Substitutions in a nanobody against a Herbaspirillum HEAT repeat protein

The target is a HEAT repeat domain-containing protein from Herbaspirillum: MYKLYDEYLGRDFSSDYWSDEGISQAGLILSRFTDSDWSALATSCLGKPEKWGIRCAETLGDIQSYNAILVLLQLLKSVNSDIRVAVLDSIRSHLSSAAYISPHVQEITDAVAQIRESRGVDHIVNLVLTSIEKQMVRLQMG

The starting nanobody, numbered sequentially along its chain, is: DVQLQESGGGLVQAGGSLRLSCAASGSISKFLVLGWWRQAPGKEREFVARILGRELIDLADSVKGRFTISIDSAENTLALQMNRLKPEDTAVYYCFAGGQGPYWGQGTQVTVSS

Co-folded model of the target and the binder:
Amino acid sequence: MYKLYDEYLGRDFSSDYWSDEGISQAGLILSRFTDSDWSALATSCLGKPEKWGIRCAETLGDIQSYNAILVLLQLLKSVNSDIRVAVLDSIRSHLSSAAYISPHVQEITDAVAQIRESRGVDHIVNLVLTSIEKQMVRLQMG
Amino acid sequence: DVQLQESGGGLVQAGGSLRLSCAASGSISKFLVLGWWRQAPGKEREFVARILGRELIDLADSVKGRFTISIDSAENTLALQMNRLKPEDTAVYYCFAGGQGPYWGQGTQVTVSS
């Protein structure tokens, strides 16, 4: 299943098709992942192009699986700031589970700080980052 | 449910070594993340080391060059080799497995005296 997911994310989709159908179809592929598929995704995801990385982050945001959180955290190591922003946006959907996120709070907090220190970070991105920081503080207190 | 049990903790003088082991009730090869966190008295639990997908290793900056994490597939154990131990390494060390959810061991005490 990993090879099918990898090939699918690399296809030349229009933005409308990706938003309307592409994310959902990629989610169906992820629903069939075995443990070895998740390992292959986790160990290869940082070597992929920007568009692929953003698509990966978007599809993982919709998956209710701890493995999705763990792959998002691996993608958070990307040198590409647009990928890191997409990852943080997707992690927001998982911030309601203190047990799932608490082992990773410092890593997420550090990534937010790194993006804020970058030149050219716009106001909307900063609002998203502030929302994450507030939720992370509440999870650490819980 | 997966049960994790740490062993190998104890008291050691600064500069010494310890090897921690973590045994699992199920196959550890199915977990996407295997690792170690630690908690000193009055402090939050902090990341020490992890293996992602059984091949990608991350270490906290404070332990790089001193600690080594490894998997023994034949014995179904996760290990942490701790060398050149410092008093600041004193903590309860927790084994962690991440897959269908986070799983924690009960912890093993490591005490480093000067």
């Amino acid at each position: 299943m990993y090879k099918l997911y990898d090939e699918y994310l690399g296809r030349d989709f229009s933005s409308d098709y990706w938003s309307d159908e592409g994310i959902s179809q990629a989610g169906l592929i992820l629903s069939r992942f075995t443990d070895s598929d998740w390992s292959a995704l986790a160990t290869s995801c940082l070597g992929k192009p920007e568009k692929w990385g953003i698509r990966c982050a978007e599809t993982l945001g919709d998956i209710q699986s701890y493995n999705a959180i763990l792959v998002l955290l691996q993608l958070l190591k990307s040198v590409n700031s647009d990928i890191r922003v997409a990852v943080l946006d997707s992690i927001r959907s998982h911030l309601s589970s203190a047990a799932y996120i608490s082992p990773h709070v410092q890593e997420i907090t550090d990534a937010v700080a790194q993006i804020r220190e970058s030149r050219g970070v716009d106001h909307i991105v900063n609002l998203v980052l502030t929302s994450i920081e507030k939720q992370m503080v509440r999870l650490q207190m819980g | 449910d997966v049960q994790l049990q740490e062993s190998g903790g104890g008291l050691v003088q600064a500069g010494g070594s310890l090897r921690l082991s973590c045994a699992a009730s199920g196959s550890i090869s199915k977990f996407l993340v295997l690792g170690w966190w630690r908690q000193a008295p009055g402090k939050e639990r902090e990341f020490v080391a992890r293996i992602l997908g059984r091949e990608l290793i991350d270490l906290a900056d404070s332990v790089k060059g001193r600690f080594t994490i490894s998997i023994d597939s034949a014995e179904n154990t996760l290990a942490l080799q701790m060398n050149r131990l410092k008093p600041e390494d004193t903590a309860v060390y927790y084994c962690f497995a991440g897959g269908q959810g986070p799983y924690w061991g009960q912890g093993t005490q490591v005490t480093v005296s000067s």

Every structure here is a prediction, and every effect comes from comparing modelled interfaces rather than from measurement.

1. According to the model, Leu56Trp likely diminishes binding. Leu56, in the binder's CDR2, rests against Thr43 on a target helix. Tryptophan trades that contact for target Leu46, and in CDR1 the binder's Leu32 loses touch with target Trp38. The large ring may shift how the neighbouring loop sits. The starting sequence remains the working design.

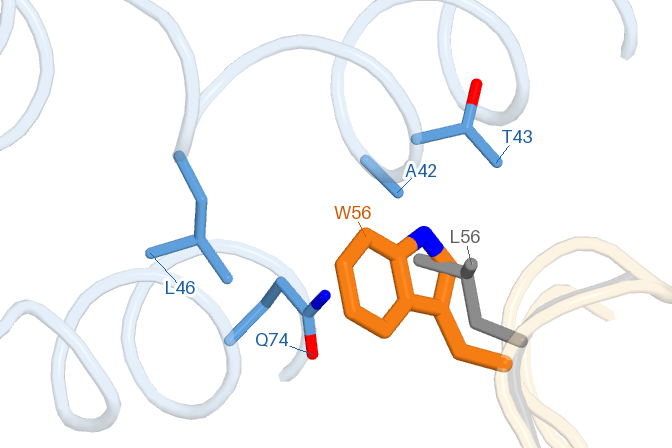
Leu56Trp is shown with the old side chain in gray, the new one in orange, and target Ala42, Thr43, Leu46 and Gln74 in blue. In every panel, a dashed line is a polar contact in that particular model; only those that persist from model to model count as bonds in the text.

2. The binder is modified through Leu56Phe, and its predicted affinity falls sharply. Phenylalanine keeps the contact with target Thr43, and binder Trp37 gains one with target His104, but binder Leu32 again parts from target Trp38. A rigid ring may fit here less well than an aliphatic chain, though the contacts do not explain so large a drop. Leucine stays.

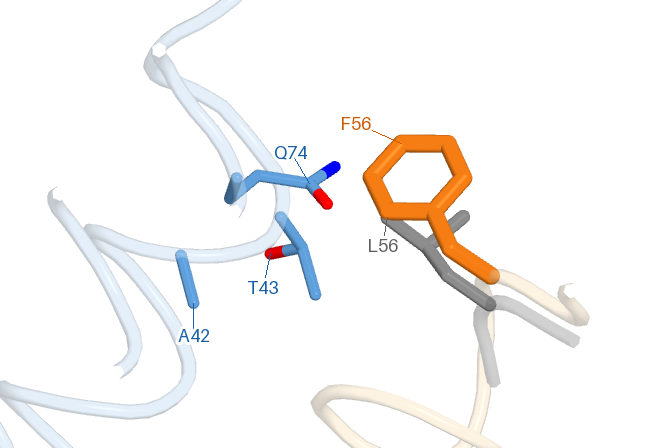
Leu56Phe is shown beside target Ala42, Thr43 and Gln74.

3. Here Val33Tyr is examined, and modelled binding is diminished by it. Val33 in CDR1 lies against target Leu70. Tyrosine keeps that contact and reaches target His104, while binder Pro102 picks up target Ala99. However, binder Leu32 leaves target Ala42, and binder Trp37 loses its hydrogen bond to the backbone of target Pro103. The added packing apparently fails to repay that bond, and the substitution is dropped.

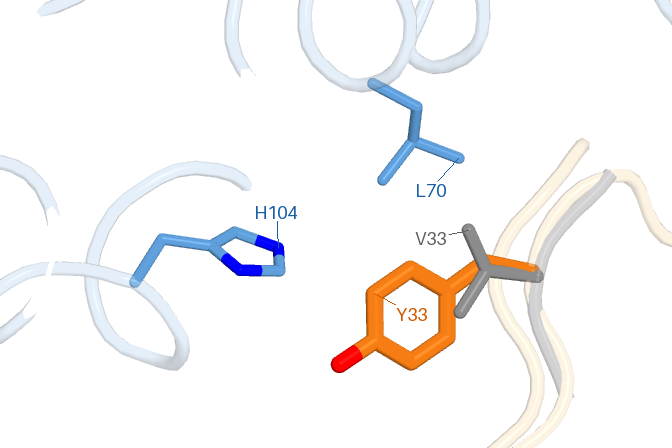
Val33Tyr is shown with target Leu70 and His104.

4. Set against the working design, Leu56Gln is predicted to be worse. The glutamine amide forms a hydrogen bond to target Gln74, replacing leucine's contact with target Thr43. Binder Leu32 gains target Ser39 but loses Trp38. That loss accompanies tryptophan, phenylalanine and glutamine alike, which suggests that position 56 influences how CDR1 meets the target. Leucine is retained.

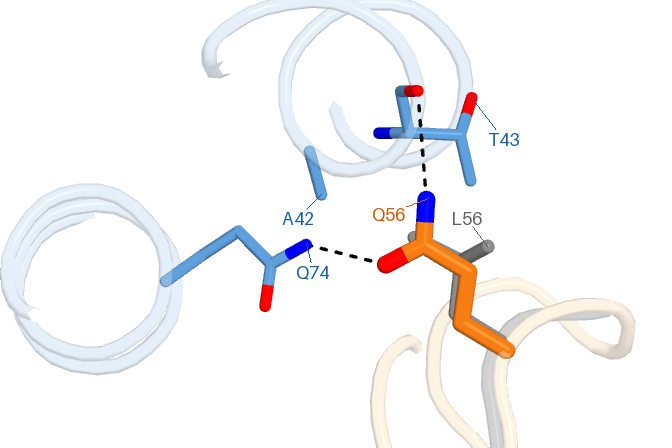
Leu56Gln is shown near target Ala42, Thr43 and Gln74.

5. Against the target, Gly98Arg makes for a much worse binder in the model. Gly98 in CDR3 only grazes target Tyr66 and Leu70. With arginine there, the binder cannot be placed reliably, so there are no new contacts to read. A long, charged side chain probably has little room beside these largely nonpolar residues. Glycine is kept.

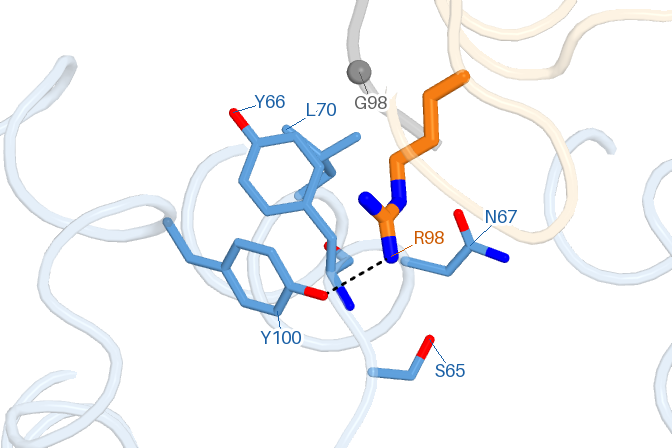
Gly98Arg is shown with target Ser65, Tyr66, Asn67, Leu70 and Tyr100.

6. From what the model says, Arg50Ile likely diminishes binding greatly. Arg50 in CDR2 forms a salt bridge with target Glu107, although it also lies near the positive charge of target Lys77. Isoleucine removes both the attraction and the possible repulsion, and no dependable complex emerges. The salt bridge appears to be worth more than the nearby like charge costs, and arginine stays.

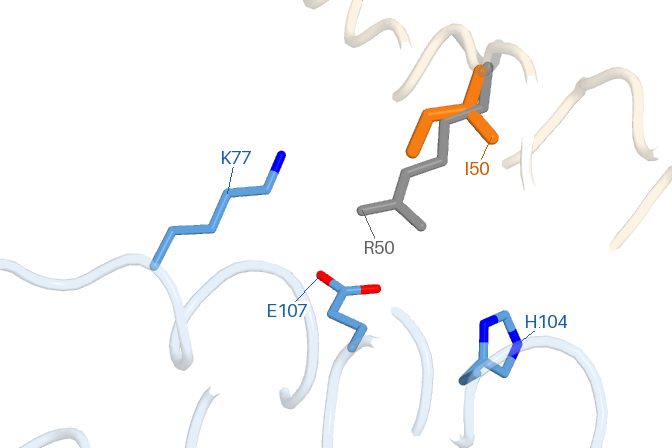
Arg50Ile is laid onto the earlier design's pose, with target Lys77, His104 and Glu107.

7. Through Leu32Phe + Phe96Pro the binder is changed in two loops, and its computed affinity falls steeply. Leu32 in CDR1 nestles among target Trp38, Ala42, Asn67 and Leu70, while Phe96 in CDR3 meets target Tyr66 and Pro103. The variant's position on the target is uncertain. Phenylalanine may overfill the leucine's site, or proline may distort the backbone at the base of CDR3, but this step cannot separate the two. Neither is kept.

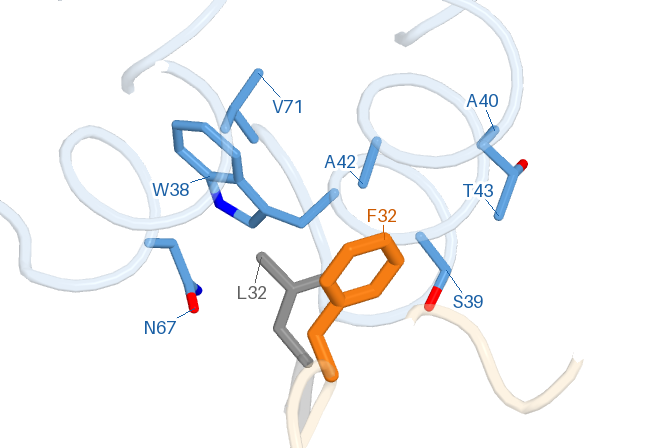
Leu32Phe is laid onto the earlier design's pose, among target residues including Trp38, Ser39, Ala42 and Asn67.

8. This step examines Gly99Asp, and predicted binding is greatly weakened by it. Gly99 in CDR3 makes a main-chain hydrogen bond with the backbone of target Asn67, and the aspartate variant has no trustworthy placement. Such a bond needs the chains to come close, which glycine readily allows. A carboxylate plausibly obstructs that approach or is costly to bury. The working design is unchanged.

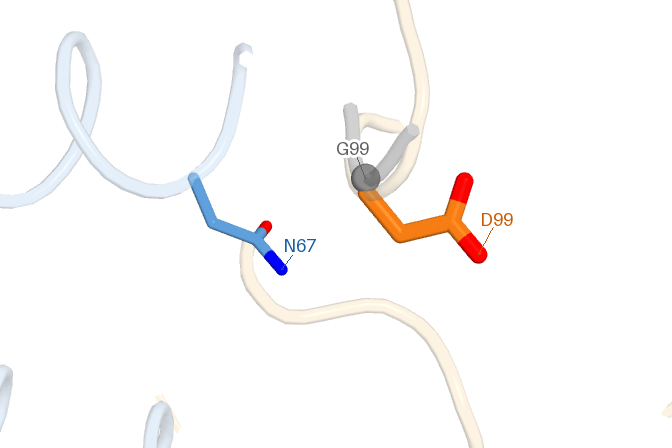
Gly99Asp is shown next to target Asn67.

9. Compared with the working design, Gly53Asn + Gln100Ile comes out far worse in the prediction. Binder Gly53 in CDR2 only brushes target Ser39 and Thr43, and binder Gln100 in CDR3 sits at the fringe of target Tyr66 and Tyr100. The model finds no convincing arrangement for the variant, and such light contacts do not explain why. Either substitution might alter the shape of its loop, and both are discarded.

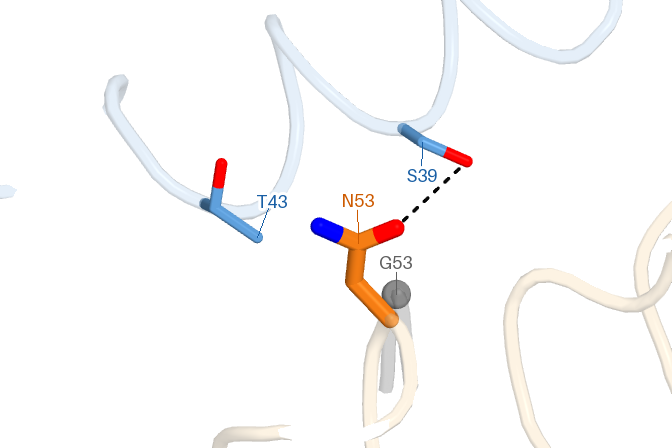
Gly53Asn is shown with target Ser39 and Thr43.

10. Leu56Ile + Phe96Met is expected to make a better binder against this target. Isoleucine keeps the contact with target Thr43 and adds Gln74. Methionine only skims target Tyr66, where phenylalanine pressed on both Tyr66 and Pro103. Elsewhere, binder Leu32 exchanges target Ala42 for Ser39 while holding Trp38, and binder Gln100 gains a hydrogen bond, involving backbone, with target Tyr100. A compact aliphatic group may suit position 56, and flexible methionine may let CDR3 settle, but neither can be credited alone. Both enter the working design.

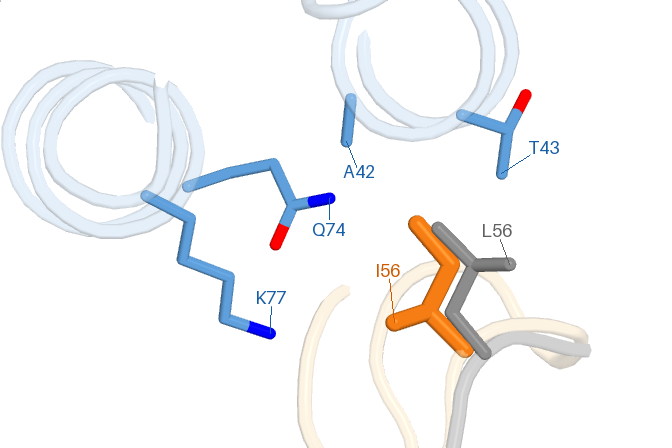
Leu56Ile is shown with target Ala42, Thr43, Gln74 and Lys77.

11. The model indicates that Ile56Ala + Asp58Phe likely weakens binding severely. In CDR2, Ile56 touches target Thr43 and Gln74, and Asp58 forms a salt bridge with target Lys77. Alanine offers much less packing surface, phenylalanine cannot pair with a lysine as a carboxylate does, and the variant is not docked with any confidence. Either loss could be responsible. Ile56 and Asp58 remain.

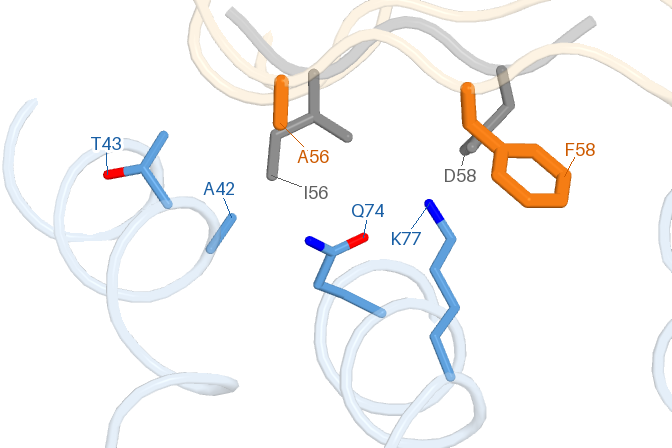
Ile56Ala + Asp58Phe is shown with target Ala42, Thr43, Gln74 and Lys77.

12. With Gly101Lys the binder is modified in CDR3, and its predicted affinity rises. Gly101 hardly reaches target Tyr66 and Tyr100, whereas lysine lies against Tyr100, probably because its methylene chain suits an aromatic surface. Binder Met96 now packs against target Tyr66, binder Gln100 forms a main-chain hydrogen bond with the backbone of that same tyrosine, and binder Leu32 regains target Ala42. The gain may therefore reflect a better seated loop as well as the lysine's own contact. Lys101 is carried forward.

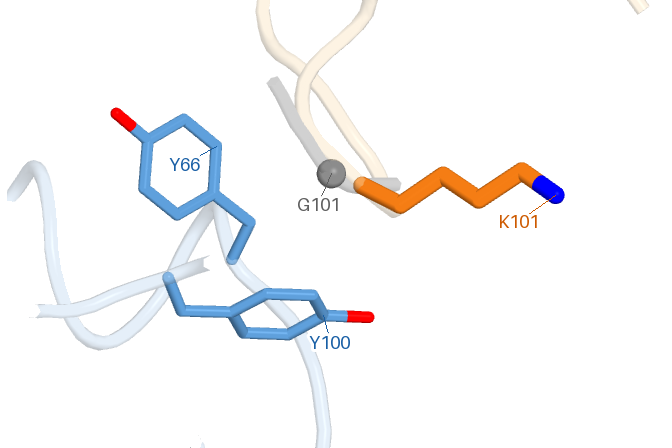
Gly101Lys is shown beside target Tyr66 and Tyr100.

13. Here Val33Met is examined, and computed binding is enhanced by it. Methionine contacts target Leu70 as valine did, and binder Leu32 loses target Ala42, so the contacts alone do not account for the gain. A flexible nonpolar chain may fit around Leu70 more closely than short valine, without the disturbance seen with tyrosine in the starting design. Met33 joins the working design.

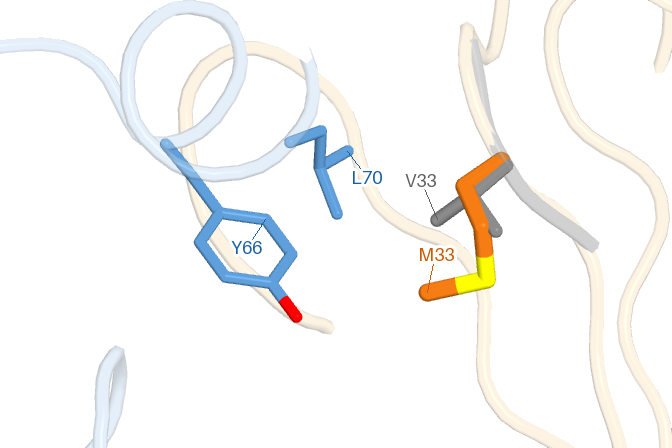
Val33Met is shown with target Tyr66 and Leu70.

14. Relative to the working design, Gly98Leu is predicted to be much worse. Binder Gly98 lies just within reach of target Tyr66, Asn67 and Leu70, and leucine leaves the complex poorly defined. Since a nonpolar side chain fares badly, as charged arginine did, the likelier cause is lack of space or a backbone shape that needs glycine. Gly98 stays.

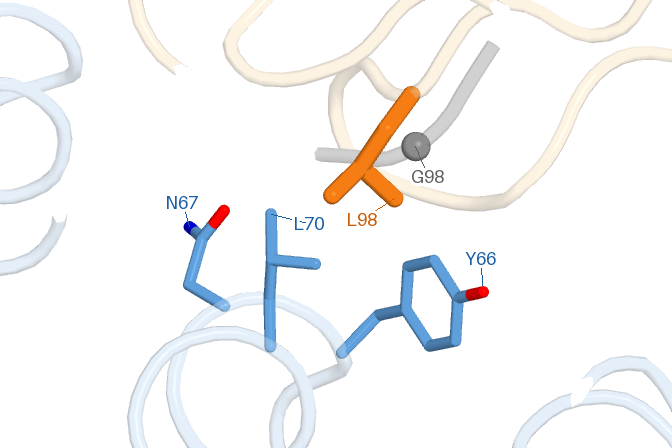
Gly98Leu is shown with target Tyr66, Asn67 and Leu70.

15. Against the target, Leu52Ser + Gly53Leu makes for a far poorer predicted binder. In CDR2, Leu52 leans on target Ala42 and Gln74, while Gly53 passes lightly by target Ser39 and Thr43. No reliable binding geometry results. Serine may give up useful nonpolar packing, and leucine may crowd the turn. Both variants that replace Gly53 fare badly, but each carries another substitution, so the glycine's role remains unproven. The pair is dropped.

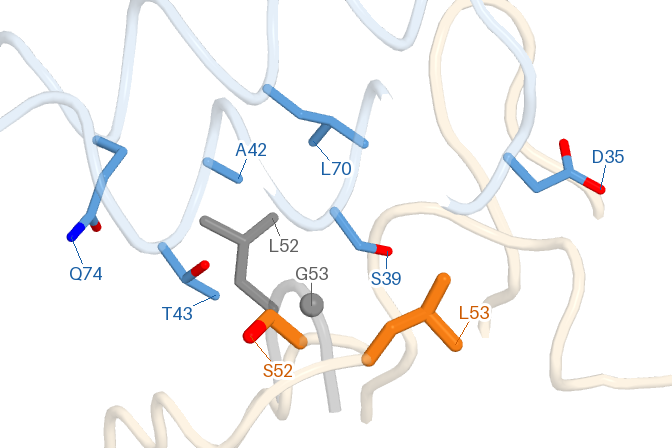
Leu52Ser + Gly53Leu is laid onto the earlier design's pose, near target residues including Ser39, Ala42, Thr43 and Gln74.

The best design overall carries Val33Met + Leu56Ile + Phe96Met + Gly101Lys. Its interface is modelled with confidence, and it is predicted to bind far better than the starting nanobody.

Its sequence is: DVQLQESGGGLVQAGGSLRLSCAASGSISKFLMLGWWRQAPGKEREFVARILGREIIDLADSVKGRFTISIDSAENTLALQMNRLKPEDTAVYYCMAGGQKPYWGQGTQVTVSS

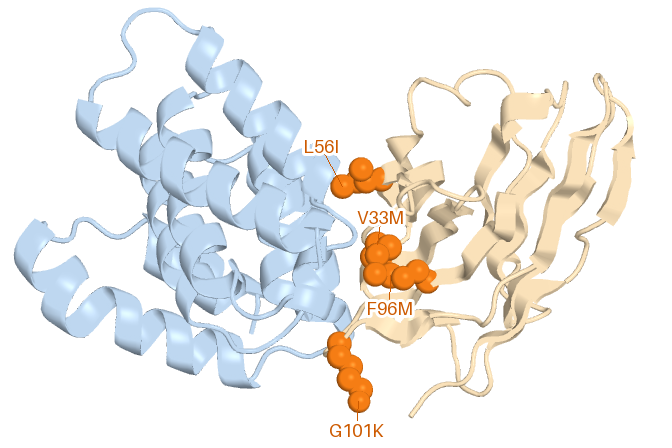
The whole final complex is shown with the target in pale blue, the binder in pale orange, and the side chains that differ from the start as orange spheres.

For this target, the predictions favor aliphatic side chains of moderate size against the helices. Binder Leu32 sits among target Trp38, Ser39, Asn67 and Leu70, and binder Met33 covers Leu70. In CDR2, Leu52 meets target Ala42 and Gln74, while Ile56 joins Glu55 against target Thr43. The favored designs also keep their charge pairs, binder Arg50 with target Glu107 and binder Asp58 with target Lys77, although only the arginine is tested alone.

In CDR3, the predictions favor a close backbone approach, with glycine at 98 and 99 and main-chain hydrogen bonds from binder Gly99 and Gln100 to target Asn67 and Tyr66. Binder Met96, Lys101 and Pro102 supply nonpolar surface for target Tyr66 and Tyr100. The framework's Trp37 and Trp104 rest on target Pro103, with Trp37 also hydrogen bonding to its backbone.

The predictions disfavor aromatic rings or glutamine at binder position 56, tyrosine at 33, bulk at 98, aspartate at 99 and loss of the arginine at 50. A glycine with little contact has to be judged by its site: the model welcomes a long side chain at 101, beside target Tyr100, but prefers none at 98.